# Side-chain requirements of a minibinder for a Wolbachia leucine-rich repeat protein

The site on this Wolbachia leucine-rich repeat domain-containing protein mixes aromatic and aliphatic side chains with charged groups, spread over helices and loops. A binder must cover the nonpolar surface without stranding those charges away from water or a partner. All complexes here are computer models, so every binding outcome is a prediction.

Target sequence: MRCQLKYLHSILTEGKVDFSEYVHNQALTISDINTKINVKELANFLQSKKDIKELNLINVEVDSKDIKELGKLTHLTSLTLRNNKLGFEGAGYIGQGNLPNLTLLEISNNHIGDIGFAFLIGSKRLPNLTLLNVENNNIVGVWRHHYGGDIALKNLT

Starting binder sequence: DEEDYGVKFDEDEDGVTIIIADKDNPDEDDPVLKVRVTKDENGKYNIESIEEKFKNLKQKERVMKLLKKLLKIYMD

This is the structural model for those sequences.
């Protein structure tokens, strides 16, 4: 029912999503919707609403090009992108982004691989990161030395 | 194809060193490609040096294609 209402609302508003509908307690959460999210417009919205410091995009087909837009949101303290399509490129754009206040990054099940993981742990641009969840990303890399197959969450810092 | 290679990014205040190794030989001390990329005063990245030890032309072509993807992320 709610997914159908949001789909109909999108058609009636010429495809524009009202992002304010997804805000609760300074967090914006979009999960399992049928409408393609315009992440550039979402990033613009969040730049105008800097009190929203947590962004959760779950199973909404976010890809690496979308993530490049999110890596500019300097005020974010928490970013969750679970079950999307980041690839190693998406992890790279996060690691090379400008997220100085980010303390939590959750990107499980995004196909980031060893290369994506290498981008994140090699980055100096996530200075406040204390929680990194990269579960279910096919991280098996020889250069991790200490993790093996699937990698469970580890704190950084 | 990217699955055949290990990659390490060693970033410092002057830039980043990108190390690419064949997963069949994962020794960091003997990579197939080592690239130093430095950041100028405007924040733009430039390639400072390239060290390569490809075993054949096919490996070189695959690794250089991967490098271009990695550099696009840093140079964007």
């Amino acid at each position: 029912m709610r997914c159908q209402l949001k789909y109909l609302h999108s058609i009636l508003t010429e495809g524009k999503v009202d992002f304010s509908e997804y805000v609760h307690n300074q967090a914006l959460t979009i999960s399992d919707i049928n409408t393609k999210i315009n992440v550039k417009e979402l990033a613009n919205f969040l730049q105008s609403k800097k009190d929203i410091k947590e962004l959760n995009l779950i199973n909404v087909e976010v890809d690496s090009k979308d993530i490049k837009e999110l890596g500019k949101l300097t005020h974010l303290t928490s970013l969750t992108l679970r079950n999307n399509k980041l690839g190693f490129e998406g992890a790279g754009y996060i690691g090379q982004g400008n997220l100085p206040n980010l303390t939590l990054l959750e990107i499980s099940n995004n196909h980031i691989g060893d290369i994506g993981f290498a981008f994140l742990i090699g980055s100096k641009r996530l200075p406040n990161l204390t929680l990194l969840n990269v579960e279910n990303n096919n991280i098996v890399g020889v250069w991790r030395h200490h993790y093996g197959g699937d990698i469970a969450l580890k704190n950084l810092t | 194809d990217e699955e055949d290679y290990g990659v390490k990014f060693d970033e410092d205040e002057d830039g980043v060193t990108i190390i690419i190794a064949d997963k069949d030989n994962p020794d960091e001390d003997d990579p197939v490609l080592k690239v130093r990329v430095t950041k100028d005063e405007n924040g733009k990245y430039n390639i400072e040096s390239i060290e390569e030890k490809f075993k054949n032309l096919k490996q070189k072509e695959r690794v250089m294609k991967l490098l271009k993807k990695l550099l696009k992320i840093y140079m964007d």

The 76-residue starting binder presents strands, loops and a helix to the site. Each variant is made from, and compared with, the working design, meaning the best so far. All mutations are in the binder, and target residues are identified as such.

## 1. E28Y + K39R + Y45F

E28Y + K39R + Y45F is predicted to be deleterious. Loop residue Glu28 lies against target Trp143, but its replacement does not, and binder Lys8 and Ala21 also leave that ring. Phe45 lacks the hydroxyl for Tyr45's hydrogen bond to target Arg125. Position 39 stays outside the interface.

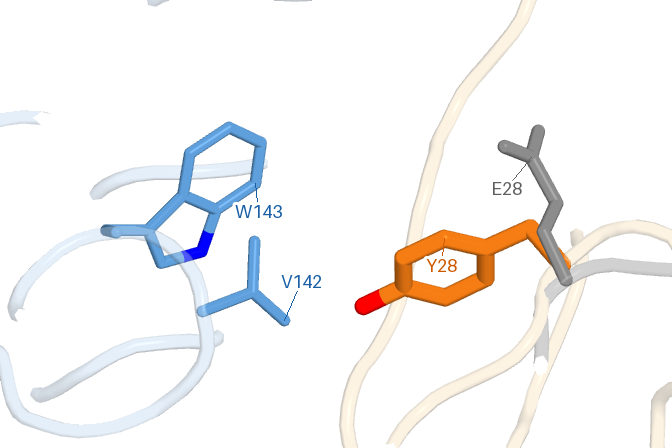
E28Y near target Val142 and Trp143, with the old side chain gray, the new one orange and target residues blue. In every panel, a dashed line is a polar contact in that particular model; a bond that most other predictions lack is treated as absent in the text.

## 2. E11P + P26W + I73F

For E11P + P26W + I73F, the prediction is strongly deleterious, and the binder cannot be placed reliably. Proline removes Glu11's salt bridge to target Arg125 and may distort the first strand. Larger rings replace Pro26, beside target Val142, and helix residue Ile73, against target Phe88, Tyr93 and Phe119. Any of these could be responsible.

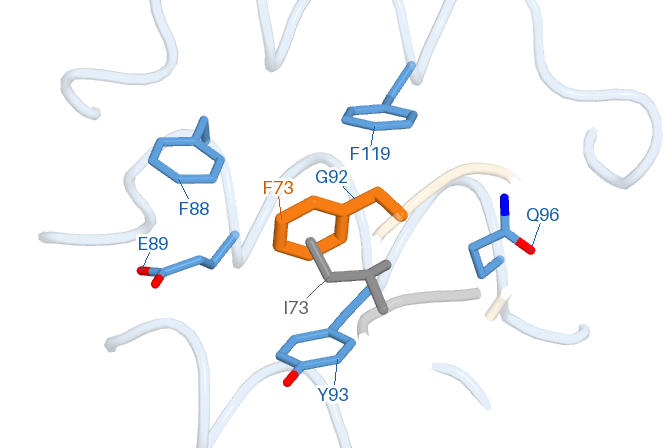
I73F with target Phe88, Tyr93 and Phe119.

## 3. Y45K + K69E + K72Q

Y45K + K69E + K72Q is predicted to be strongly deleterious, leaving the binding geometry uncertain. The mutations remove Tyr45's hydrogen bond to target Arg125 and reverse the charge of helix residue Lys69, which rests on target Phe88. Repulsion from nearby target Glu89 is plausible. Lys72 has no persistent contact to lose.

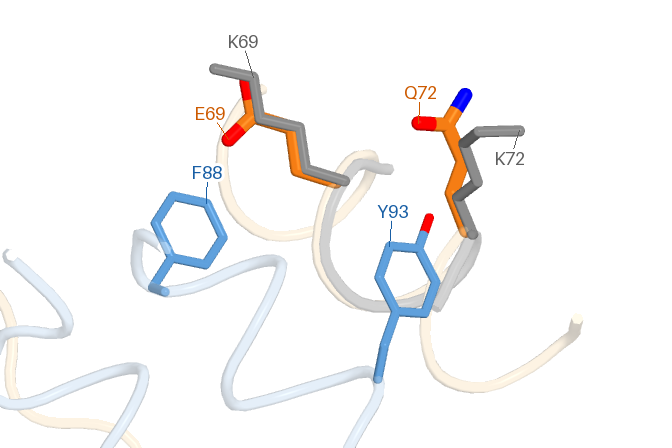
K69E and K72Q with target Phe88 and Tyr93.

## 4. E11Y + K23R + E61K

The predicted effect of E11Y + K23R + E61K is neutral. Tyr11 exchanges the salt bridge to target Arg125 for a hydrogen bond to target Gln96, against which binder Tyr74 no longer rests. Arg23 keeps lysine's salt bridge to target Asp114 and reaches target Asn138 and Val140, while position 61 makes no contact. Gains and losses may cancel, and the working design stays.

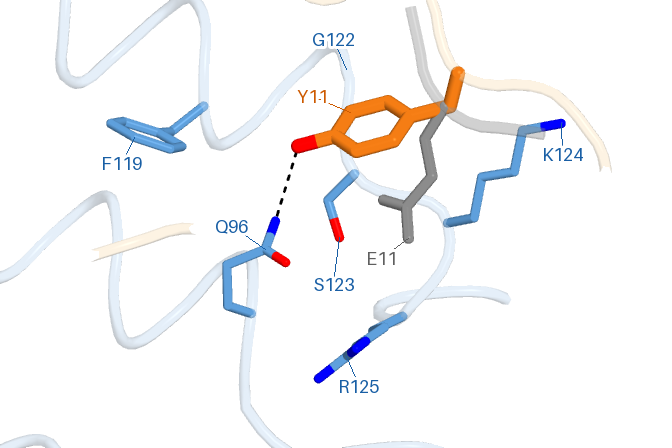
E11Y with target Gln96, Gly122, Lys124 and Arg125.

## 5. E28M + K39Q + D76L

E28M + K39Q + D76L gives a deleterious prediction. Met28 preserves contact with target Trp143, although binder Ala21 loses it, and position 39 remains uninvolved. At the C-terminus, leucine touches target Tyr93 but cannot reproduce Asp76's hydrogen bond to it or salt bridge to target Lys68, a likely cost.

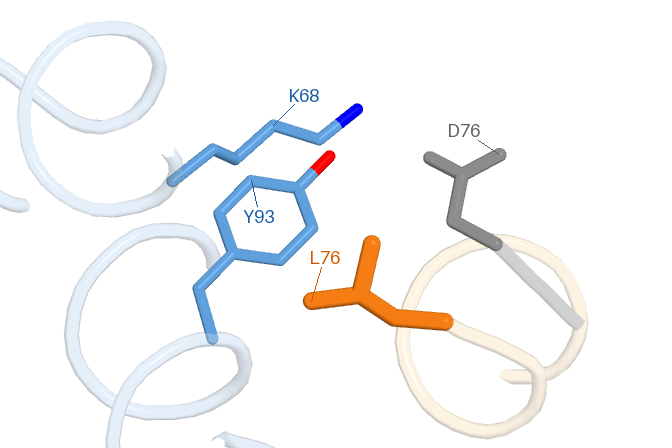
D76L with target Lys68 and Tyr93.

## 6. D22E + K23R + P26Y

D22E + K23R + P26Y is predicted to be beneficial and becomes the working design. Where Pro26 meets only target Val142, Tyr26 spans target Gly141 to Trp143, hydrogen-bonds to target Asp114 and pairs its backbone with that of target Arg144. Arg23 trades the Asp114 salt bridge for contact with target Val140, and Glu22 makes none. Broader coverage of this target segment probably helps, though no mutation is isolated.

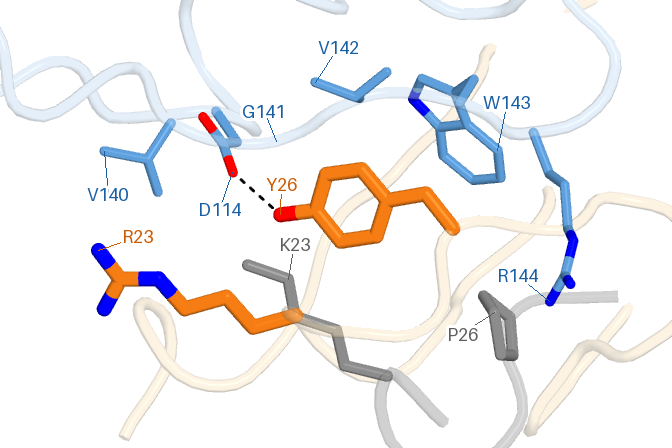
P26Y and K23R with target Asp114 and Val140 to Arg144.

## 7. E11Y + L70I + M75K

The models rate E11Y + L70I + M75K as deleterious. Tyr11 keeps contact with target Lys124 and adds target Gly122, Ile70 meets target Phe119 as leucine does, and position 75 stays clear of the target. These contacts do not explain the decline.

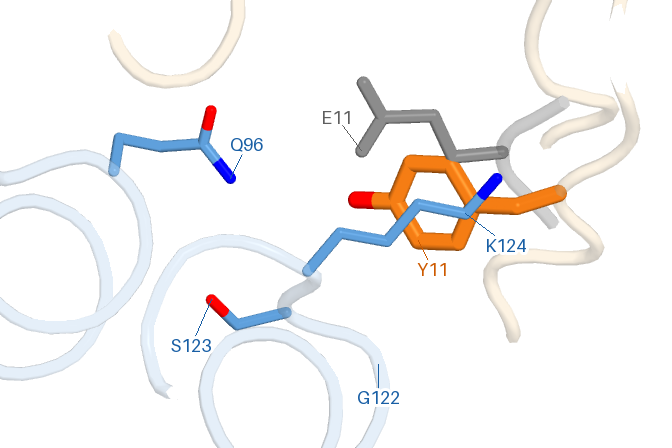
E11Y with target Gln96, Gly122 and Lys124.

## 8. A21R + Y26F + I73V

A21R + Y26F + I73V is predicted to be deleterious. Arg21 only grazes target Trp143, which alanine sits against, and binder Lys8 loses that contact. Phe26 retains none of tyrosine's interactions, suggesting that the hydroxyl helps seat the loop in this background. The smaller Val73 keeps isoleucine's partners.

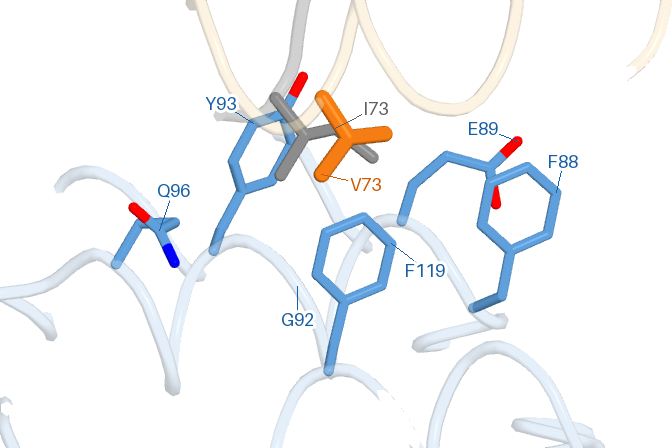
I73V with target Phe88, Tyr93 and Phe119.

## 9. K8P + R23L + K69R

With K8P + R23L + K69R, the predicted effect is deleterious. Pro8 gives up lysine's contact with target Trp143, and binder Phe9, Glu11 and Ile19 also lose contacts, consistent with a disturbed sheet. Leu23 moves from target Val140 to Asp114, a poor partner for a hydrocarbon. Arg69 gains a salt bridge to target Glu89, without rescuing the variant.

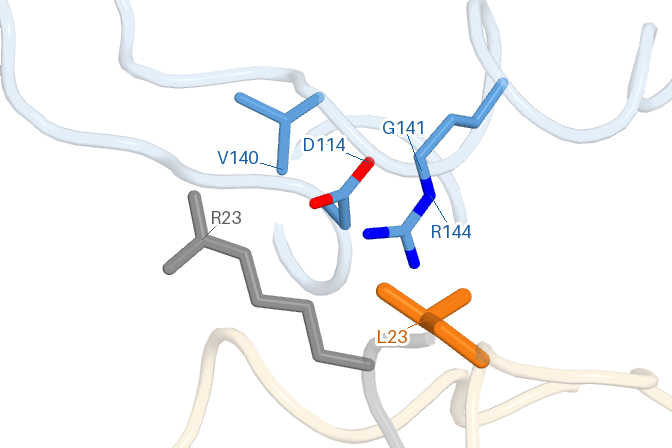
R23L with target Asp114 and Val140.

## 10. E2I + G6Y + I73F

E2I + G6Y + I73F is deleterious in the prediction, despite new contacts. Ile2 adds target Ile115, and Tyr6 reaches target Asp114, Val140 and Gly141, which glycine does not. However, Phe73 loses target Phe88, binder Ile19 and Ala21 leave target Trp143, and binder Tyr26 loses its hydrogen bond to Asp114. The added bulk may displace established interactions.

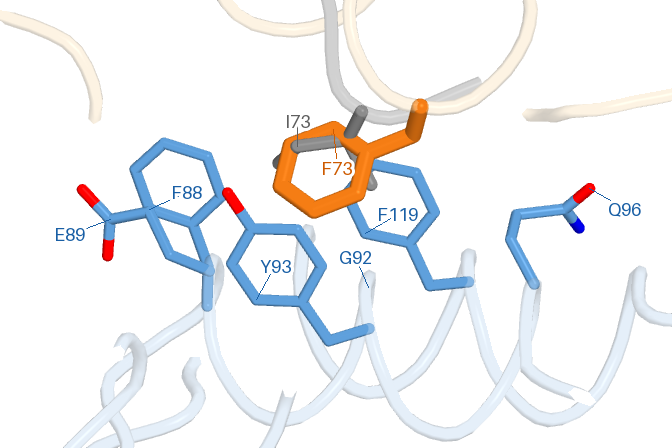
I73F with target Phe88, Glu89, Tyr93 and Phe119.

## 11. K8Q + Y74I

K8Q + Y74I is predicted to be deleterious. Gln8 does not hold target Trp143, perhaps for want of lysine's long methylene chain, and binder Ile19 and Ala21 detach from it too. On the helix, Ile74 only brushes target Gln96, which tyrosine lies against.

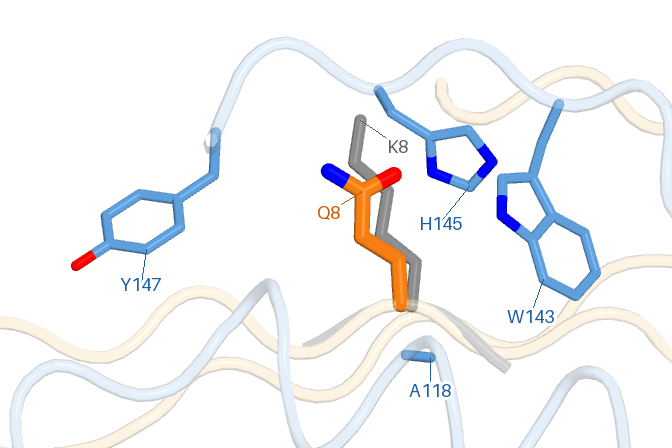
K8Q with target Trp143, His145 and Tyr147.

## 12. K8Q + I19W

The prediction for K8Q + I19W is deleterious. Both original side chains, on neighboring strands, touch target Trp143, and neither replacement does. Binder Tyr26 also separates from target Asp114. Either mutation could be the cause.

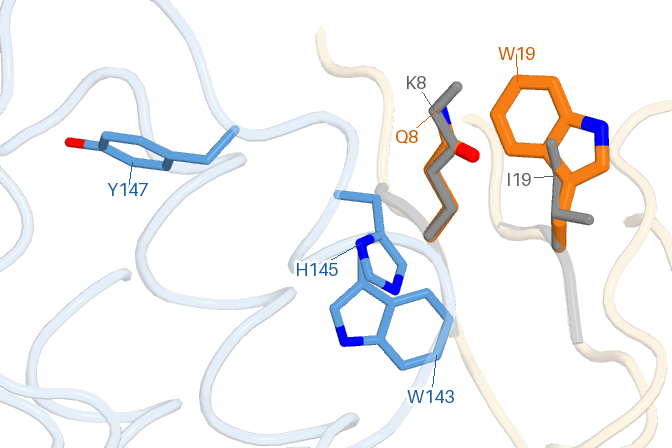
K8Q and I19W with target Trp143, His145 and Tyr147.

## 13. I19W + K53N

I19W + K53N is predicted to be beneficial, and both mutations are carried forward. With Lys8 present, Trp19 meets target Trp143, plausibly offering more surface than isoleucine. Loop position 53 makes no contact, though an indirect effect remains possible. The contrast with variant 12 suggests that K8Q is the liability there.

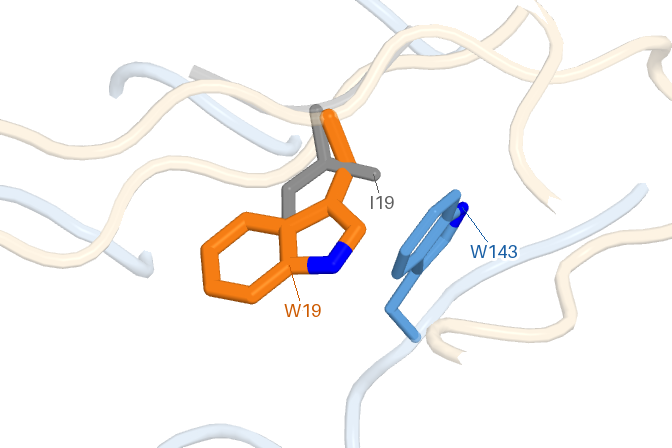
I19W with target Trp143.

## 14. E11Y + A21G + L70I

E11Y + A21G + L70I has a beneficial predicted effect and joins the working design. Tyr11 replaces the salt bridge to target Arg125 with a hydrogen bond to target Gln96, and Ile70 keeps target Phe119. Gly21 only skims target Trp143, but backbone hydrogen bonds form from binder Glu22 to Trp143 and from binder Val7 to target Tyr147. Binder Arg23 and Tyr26 give up their polar bonds to target Asp114.

Removing alanine's methyl may let the backbones approach. E11Y and L70I also occur in variant 7, so the different outcome could reflect A21G, the absence of M75K or the changed background.

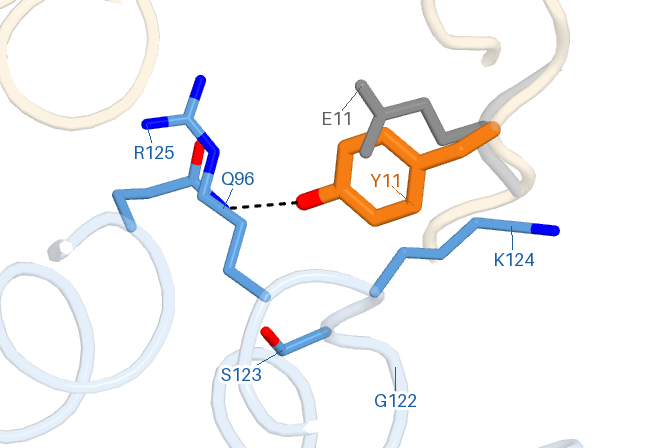
E11Y with target Gln96, Gly122, Lys124 and Arg125.

## 15. K8A + K72I + I73M

K8A + K72I + I73M is predicted to be strongly deleterious, with no dependable model of the complex. Alanine removes most of the Lys8 chain that covers target Trp143, and flexible methionine may fit the target's helical patch less well than branched Ile73. Lys72 only grazes target Tyr93 beforehand.

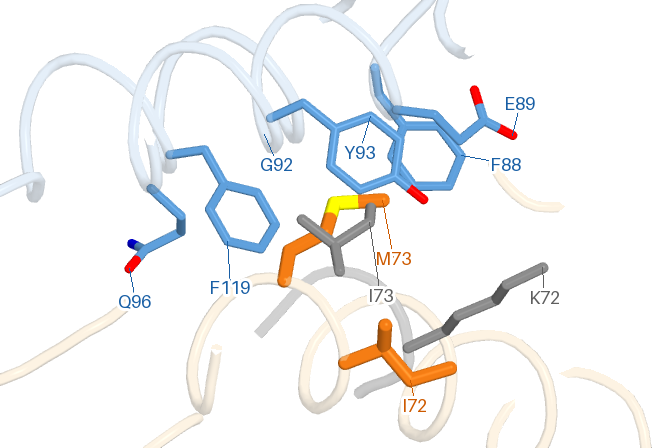
I73M and K72I with target Phe88, Tyr93 and Phe119.

## 16. V7L + Y26L + K69L

V7L + Y26L + K69L yields a strongly deleterious prediction. Leu7 keeps target Ile115, but its backbone hydrogen bond shifts from target Tyr147 to Trp143. Leu26 gains target Gly141 and Val142 while losing His146, and Leu69 still meets target Phe88. Binder Glu22 and Arg23 lose their backbone bonds to the target, suggesting a shifted alignment that nonpolar contacts cannot offset.

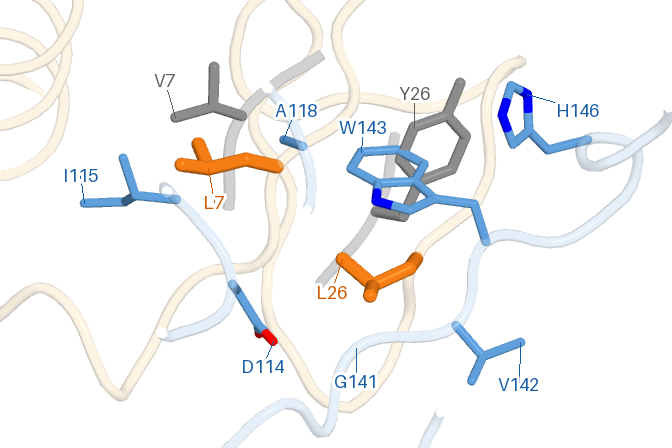
V7L and Y26L with target Ile115, Val142, Trp143 and His146.

## 17. F9K + K69V

For F9K + K69V, the predicted effect is strongly deleterious, and no reliable placement emerges. Strand residue Phe9 covers target Ala118 and Phe119, where lysine would probably bury an unpaired charge. Valine also shortens the side chain that reaches target Phe88, so the cause is not isolated.

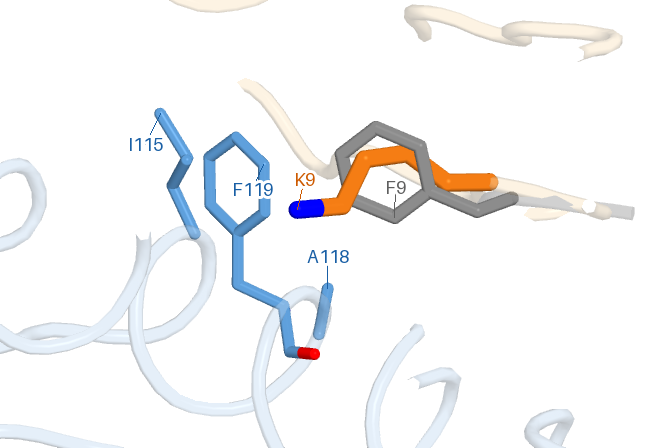
F9K, overlaid on the working design's pose, with target Ile115, Ala118 and Phe119.

## 18. Y11K + R23A + D24P

Y11K + R23A + D24P is predicted to be deleterious. Lys11 loses tyrosine's contacts with target Gln96, Gly122 and Lys124, possibly through repulsion from the last. Ala23 largely withdraws, and Pro24, unlike the marginal Asp24, takes over its contact with target Val140 and backbone bond to target Val142. Binder Glu22 loses its backbone bond to target Trp143.

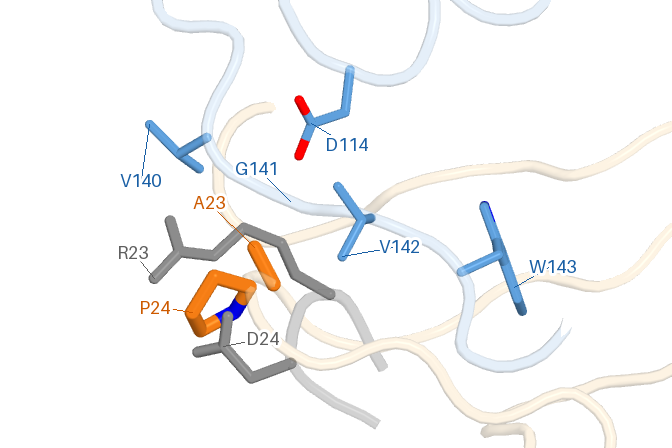
R23A and D24P with target Val140, Val142 and Trp143.

## What the predictions favor

The best design is variant 14, which carries E11Y + I19W + A21G + D22E + K23R + P26Y + K53N + L70I. Its predicted binding is far better than that of the start, and its interface is modeled with confidence.

Final binder sequence: DEEDYGVKFDYDEDGVTIWIGERDNYDEDDPVLKVRVTKDENGKYNIESIEENFKNLKQKERVMKLLKKILKIYMD

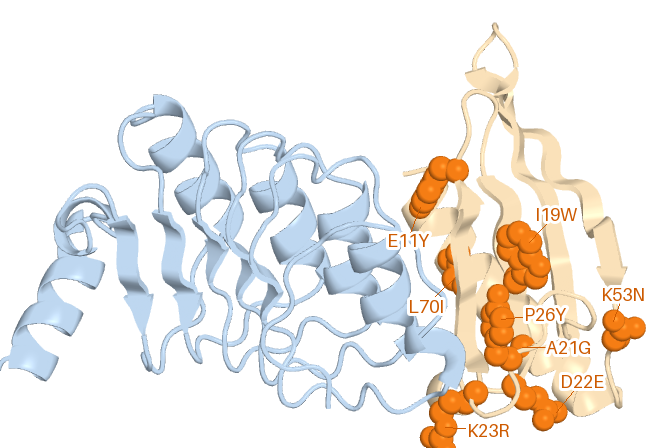
The final complex, with the target pale blue, the binder pale orange and side chains that differ from the start as orange spheres.

Because mutations come in groups, individual preferences are inferences. On the target's helical patch around Phe88, Tyr93, Ile115 and Phe119, the predictions favor nonpolar binder side chains: Val7, aromatic Phe9, Leu66, Ile70 and branched Ile73. At its margins, they favor binder Lys69 against target Phe88, binder Asp76 paired with target Lys68 and Tyr93, and, in the final background, binder Tyr11 bonded to target Gln96.

Around target Trp143, they favor the long chain of binder Lys8, aromatic Trp19 and Tyr26, and minimal bulk at position 21. Backbone hydrogen bonds from binder Val7, Glu22 and Arg23 appear to hold this region in alignment.

The predictions argue against proline in the first strand, charge at position 9, replacing Lys8, Tyr26 or Ile73, and adding hydrophobic contact at the expense of existing polar bonds.